User: The target is a putative acyl-CoA thioester hydrolase from Pseudomonadota.

Target sequence: MPAESEIRTIELILPEQANHYGTLFGGHALALMAKSAFVAAVRHADCAVVMARSDRVDFATPIRVGEMLELVARVARTGRSSMTVEVEATARSIGGAGARTALSGRFEMVAVDGQGRPRAVGTEVS

Starting minibinder sequence: SREEFKELFKEFLKSQSDLPKKNPKKFEKFLKSDEFEKQFDKFYKLMKNGDYEELRKFLKELKKLINQ

Here is the predicted structure of the unmutated complex.
Amino acid sequence: MPAESEIRTIELILPEQANHYGTLFGGHALALMAKSAFVAAVRHADCAVVMARSDRVDFATPIRVGEMLELVARVARTGRSSMTVEVEATARSIGGAGARTALSGRFEMVAVDGQGRPRAVGTEVS
Amino acid sequence: SREEFKELFKEFLKSQSDLPKKNPKKFEKFLKSDEFEKQFDKFYKLMKNGDYEELRKFLKELKKLINQ
Repeated sequence: MPAESEIRTIELILPEQANHYGTLFGGHALALMAKSAFVAAVRHADCAVVMARSDRVDFATPIRVGEMLELVARVARTGRSSMTVEVEATARSIGGAGARTALSGRFEMVAVDGQGRPRAVGTEVS
Repeated sequence: SREEFKELFKEFLKSQSDLPKKNPKKFEKFLKSDEFEKQFDKFYKLMKNGDYEELRKFLKELKKLINQ
């Protein structure tokens, strides 16, 4: 079976992750997205990975303490040793009108061997 | 809605612990139980009130309960 390349995680935003106005720090939001992308890439490649770059990171709306953040990371494209992982995060507040897109980003991940050198993603059975 | 938030809470519990891997049948049975409904109701109330200190304590105790 081909590996499922989508990871879904739920985070609860607590006060220690936010500024004094109750808004999630942008750096922490980026870290959550990057973590999700990393997990998706590791599952897809079944080996160690490193992040080569991030692209098109969008902090569309503020995320507040007490909101739940659903992060979905999906390997959208696979090269020889590389993977493009797209991450989208939706926020939901209690009593709110519903989910809203709050974060998005694209992350380039590279599969590596024990020495940190790029290696091929996946194994073809042929 | 409250129902959508409940589904998020189920997924939150899945993503925040190793219990589903350790005993998936027990975890799924818990999600369908009256005990789960009681725990979600308490979680929901704490979230609405913004009682983050109590919420932290609640989540810690819930993790212990699920691991039994």

Reply: All structures and effects on binding described here are computed predictions, not measurements.

User: What's the likely effect of the binder edits E4K and Q16H?

Reply: Likely a gain in binding, so this design becomes the baseline. Both edits lie in helix 1. H16 keeps the glutamine's hydrogen bond to the backbone of target I10 and adds another to target E11. K4 gives up a salt bridge with target R92 and rests against it despite their like charges, while binder F5 picks up target S93. The new hydrogen bond may outweigh the poorer charge pairing, but neither edit is tested alone.

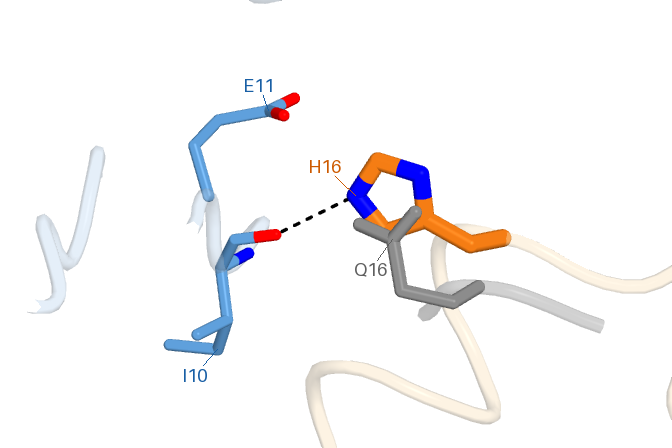
Q16H beside target I10 and E11, with the old side chain gray, the new one orange and target residues blue. Throughout, dashed lines are the polar contacts of just the one model drawn; the description keeps to bonds found in a majority of the models.

User: Say what L8K with Y52W does to the interaction with the target.

Reply: It is predicted to loosen the interaction greatly, so the baseline stays. Binder L8, in helix 1, touches target M68, and Y52, in helix 5, covers target P15, V65 and G66. The variant cannot be placed reliably, leaving its contacts unknown. A charge beside methionine or an oversized ring could be responsible.

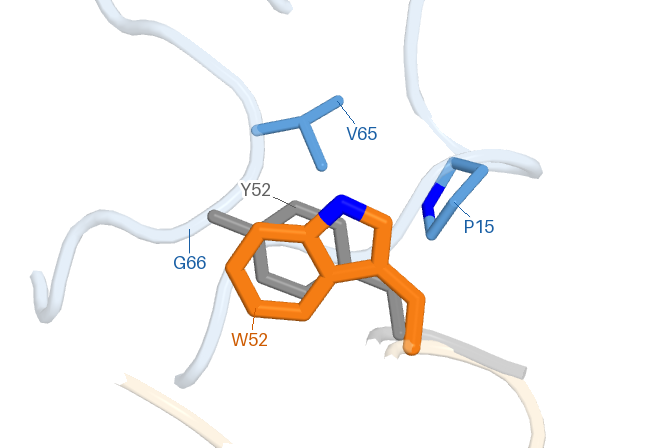
Y52W with target P15, V65 and G66.

User: What do E11F and K48W do to the binder's affinity for the target?

Reply: They sharply lower the predicted affinity and are dropped. In the baseline, binder E11 in helix 1 lies against target I10, and K48 in helix 4 against target I94. Those partners are hydrophobic, yet the aromatic replacements yield no dependable binding arrangement. Perhaps a rigid ring cannot fit where a flexible chain does.

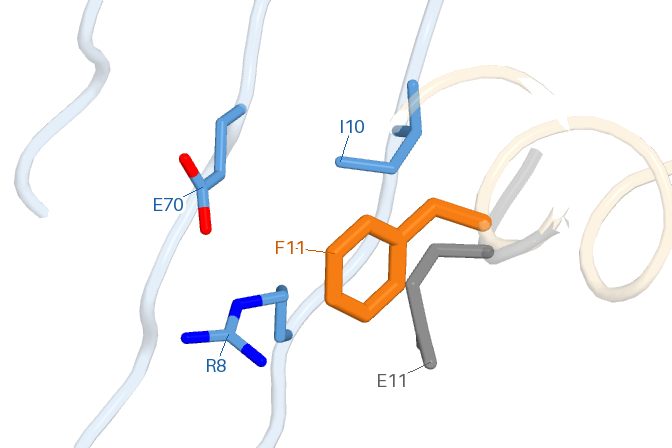
E11F overlaid on the earlier design's pose, with target R8, I10 and E70.

User: What's the likely effect of Y52N alone?

Reply: Likely a large loss in binding, so Y52 stays. Asparagine still touches target V65 but no longer reaches P15 or G66. Elsewhere, binder L8 gains target I10, binder M47 gains target G66, and binder K4 nears the like-charged target R8. The small polar amide seems a poor substitute for a broad ring on this nonpolar patch.

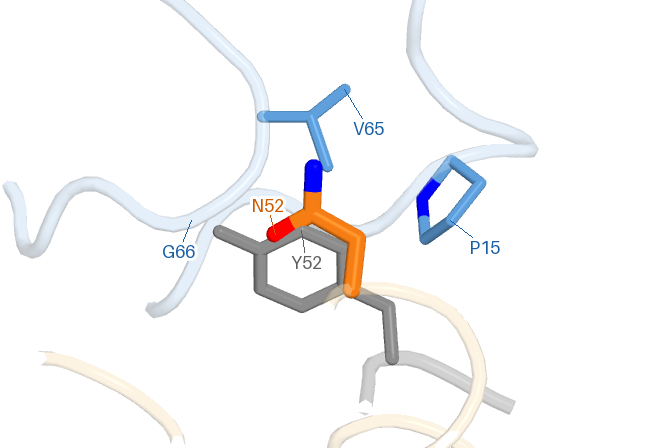
Y52N with target P15, V65 and G66.

User: Say what L8F does to the interaction.

Reply: It loosens the modelled interaction, and leucine is retained. F8 keeps the contact with target M68 and adds target R92, while binder K4 stops resting on that arginine. The larger ring may crowd its neighbour, so an added contact need not be a net benefit.

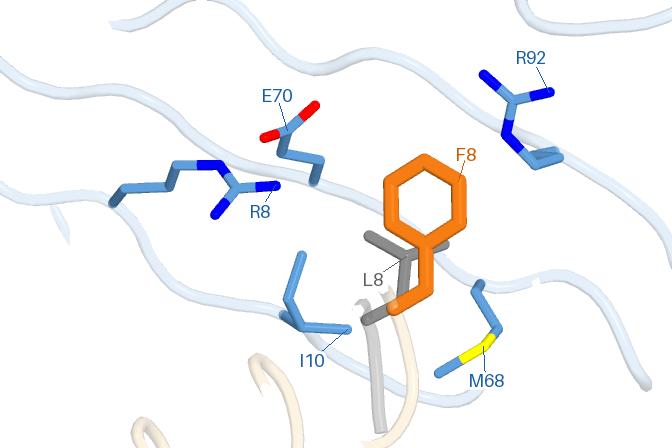
L8F among target R8, I10, M68, E70 and R92.

User: What does S15N do to affinity?

Reply: It raises the predicted affinity and joins the baseline. Like serine, this helix 1 asparagine hydrogen-bonds to the backbone of target I10, but it also lies against target T9. Its extra reach plausibly gives a closer fit along the strand. Meanwhile, target M68 exchanges contact with binder F12 for binder M47, and binder K4 approaches target R8.

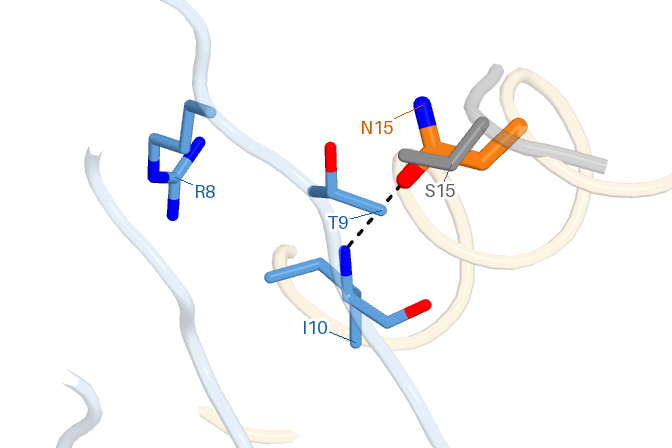
S15N beside target R8, T9 and I10.

User: What's the likely effect of Y52T?

Reply: Likely a loss in binding, so the baseline stands. Threonine holds on to target P15 but loses V65 and G66. As with asparagine, a short side chain appears unable to span the surface that tyrosine covers.

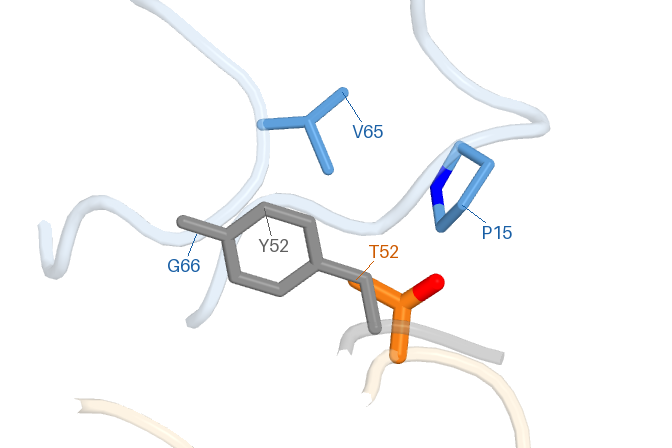
Y52T with target P15, V65 and G66.

User: Say what F5I with R56K does to the interaction.

Reply: The pair is expected to loosen it and is not kept. In helix 1, F5 spreads across target M68, R92, S93 and I94, whereas I5 reaches only M68 and I94. Binder M47 also loses target M68. In helix 5, K56 preserves the arginine's salt bridge with target E16. That makes the missing ring the likelier cause, though the edits are not separated.

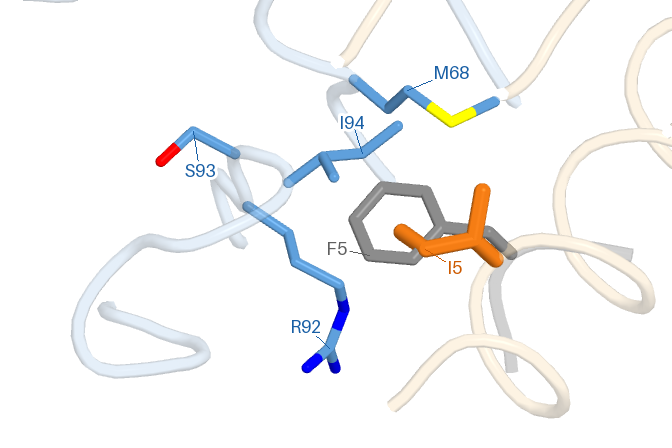
F5I with target M68, R92, S93 and I94.

User: What do L8M and L55Y do to affinity?

Reply: They lower the computed affinity a great deal, so both leucines remain. Binder L8 now sits against target I10 and M68, and L55, in helix 5, against target L12 and L14. The variant's placement is too uncertain to show new contacts. Tyrosine may be too bulky among the leucines, or methionine may fill its site less well.

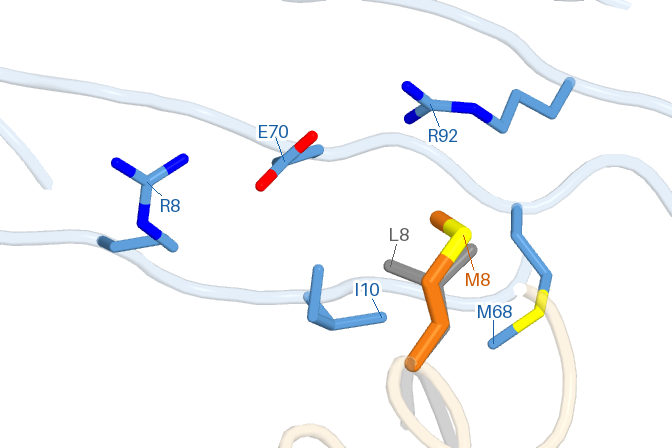
L8M among target R8, I10, M68, E70 and R92.

User: What's the likely effect of L55D with L59I?

Reply: Likely a large loss in binding, and neither edit is adopted. Binder L55 meets target L12 and L14, while L59, a turn along the helix, only grazes target L12. No trustworthy complex emerges for this design. Placing a charged aspartate against leucines is the more plausible problem, although L59I could contribute.

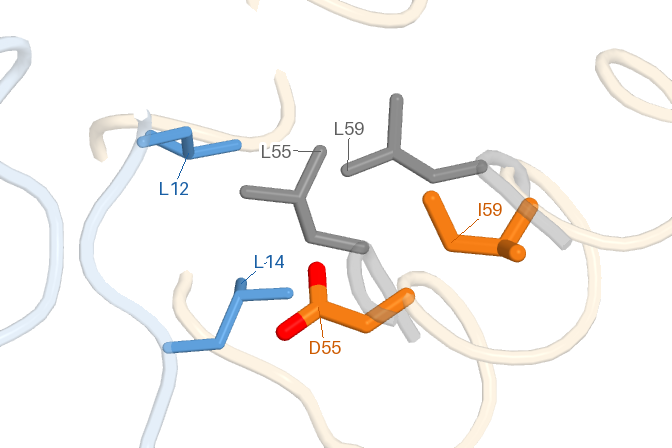
L55D and L59I overlaid on the earlier design's pose, with target L12 and L14.

User: Say what F12M with K48I does to the interaction.

Reply: It loosens the predicted interaction severely, leaving the baseline unchanged. Binder F12, in helix 1, lies along the target strand at I10, E11 and L12, and binder K48 leans on target I94. Where the replacements would sit is unclear. Losing the flat ring could weaken the fit, as could putting a branched side chain at position 48.

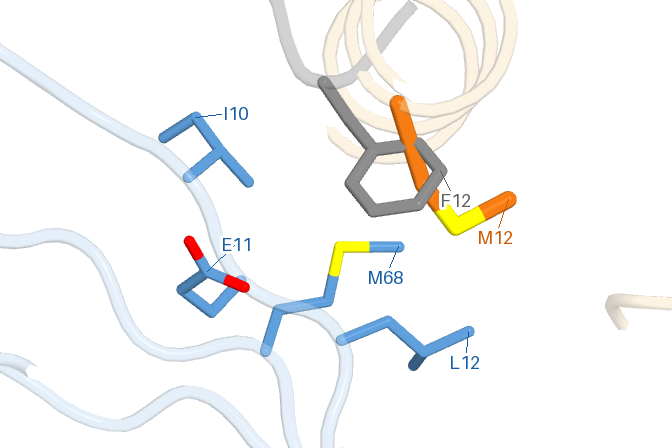
F12M with target I10, E11, L12 and M68.

User: What do Y44F and M47L do to affinity?

Reply: They raise the predicted affinity, making this design the baseline. Both are in helix 4. F44 sheds the hydroxyl and keeps touching target I94. M47 contacts target L12, M68 and I94, whereas L47 contacts G66 and I94. These nonpolar side chains may suit the surface around I94 better, but the contacts do not clearly explain the gain or show which edit supplies it.

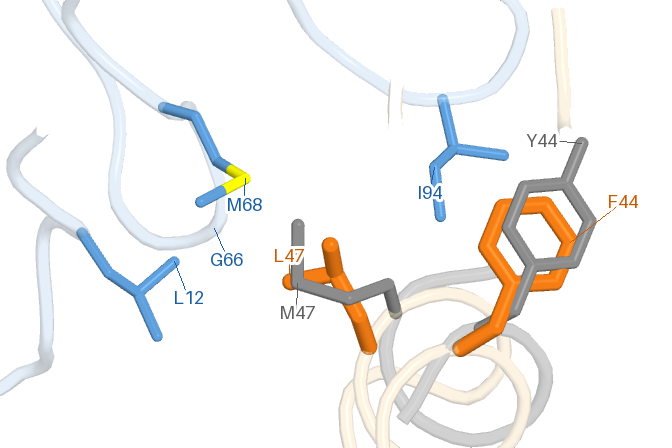
M47L and Y44F with target L12, G66, M68 and I94.

User: What's the likely effect of K63I with L65F?

Reply: Likely no real change in binding, so the baseline is kept. Neither helix 5 position makes lasting contact with the target before or after, which presumably leaves the new hydrophobic side chains nothing to grip.

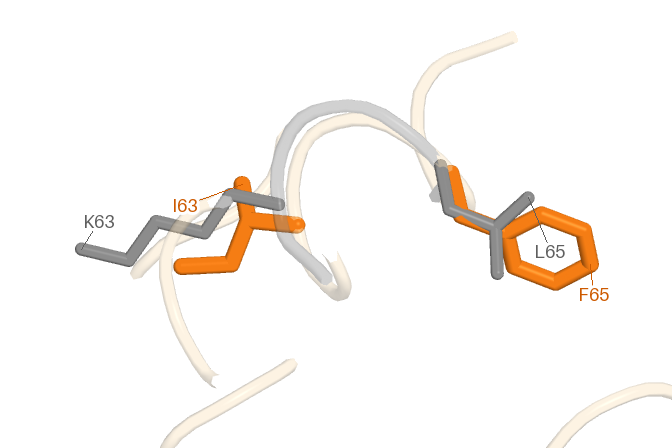
K63I and L65F, with no target residue near enough to draw.

User: Say what E7L with L8I does to the interaction.

Reply: It is predicted to loosen it greatly, and both edits are discarded. Binder E7, in helix 1, has no stable target partner, but L8 nestles against target I10 and M68. The variant has no reliable docked position. Isoleucine branches closer to the backbone and may spoil that fit, though an effect of E7L cannot be excluded.

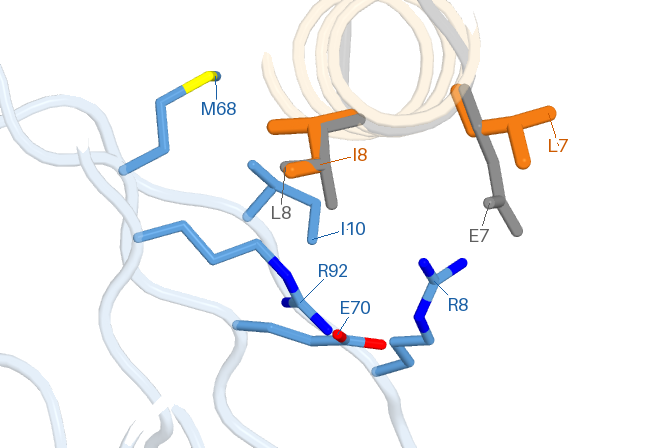
L8I and E7L overlaid on the earlier design's pose, with target R8, I10, M68, E70 and R92.

User: What do D18E and K45S do to affinity?

Reply: Nothing meaningful; predicted affinity holds steady, and the baseline stays. Binder positions 18, in helix 2, and 45, in helix 4, do not consistently touch the target in either design. That probably explains why a longer acid and a lost positive charge matter so little.

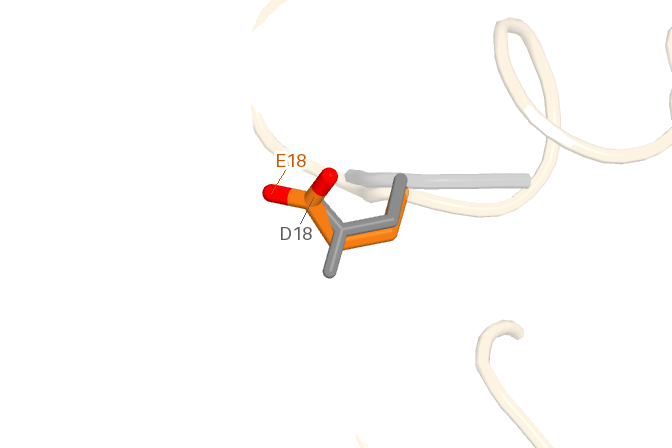
D18E, with no target residue close enough to show.

User: What's the likely effect of D18E with L65F?

Reply: Likely no real change in binding, so these edits are not carried forward. Old and new side chains alike lack a persistent target contact, and enlarging them appears to add nothing to the interface.

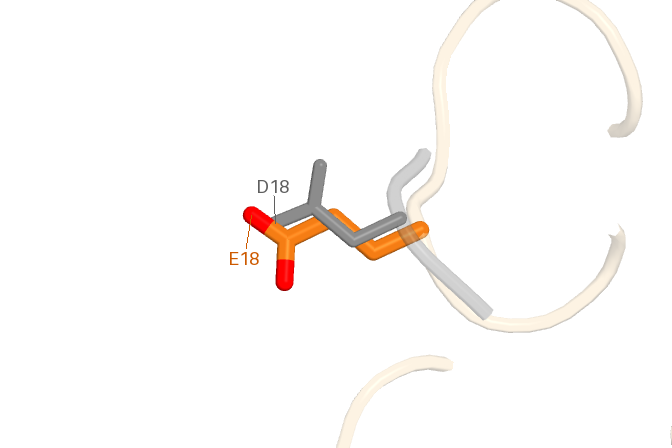
D18E, with no target residue within drawing range.

User: Which design is best overall?

Reply: The baseline carrying E4K, S15N, Q16H, Y44F and M47L. It is predicted to bind far better than the starting design, and its interface is modelled with confidence.

Final sequence: SREKFKELFKEFLKNHSDLPKKNPKKFEKFLKSDEFEKQFDKFFKLLKNGDYEELRKFLKELKKLINQ

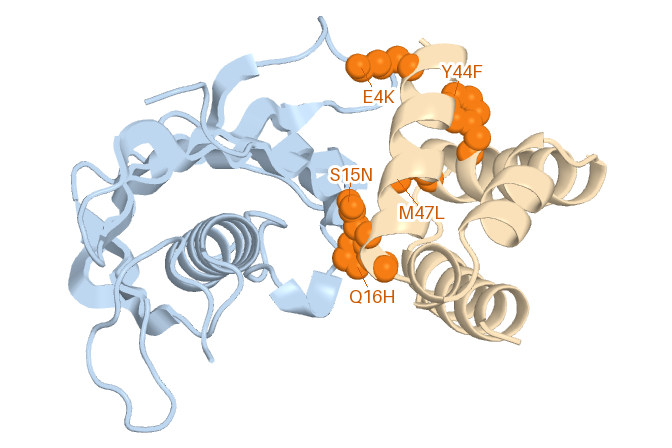
The whole final complex, with the target pale blue, the binder pale orange and side chains that differ from the start as orange spheres.

User: What does this target want from a binder?

Reply: The predictions favor close hydrophobic packing alongside hydrogen bonds to a target strand. In binder helix 1, that means an aromatic F5 over target M68 and R92 to I94, leucine at position 8 against target I10 and M68, and F12 on target I10. Positions 15 and 16 suit polar side chains: N15 and H16 both bond to the backbone of target I10, and H16 also to target E11. The binder's own E11 forms a salt bridge with target R8.

In helix 4, the predictions favor nonpolar F44 and L47 as a pair, joining K48 around target I94. In helix 5, they favor tyrosine at 52 spanning target P15, V65 and G66, and leucine at 55 against target L12.

The clearest things to avoid are a short polar residue at binder position 52 and phenylalanine at 8. Removing the rings at 5 or 12, or replacing binder E11, K48 or L55, also looks risky, though that evidence comes only from paired edits. The edits at 18, 45, 63 and 65, outside the contact surface, offer no predicted gain.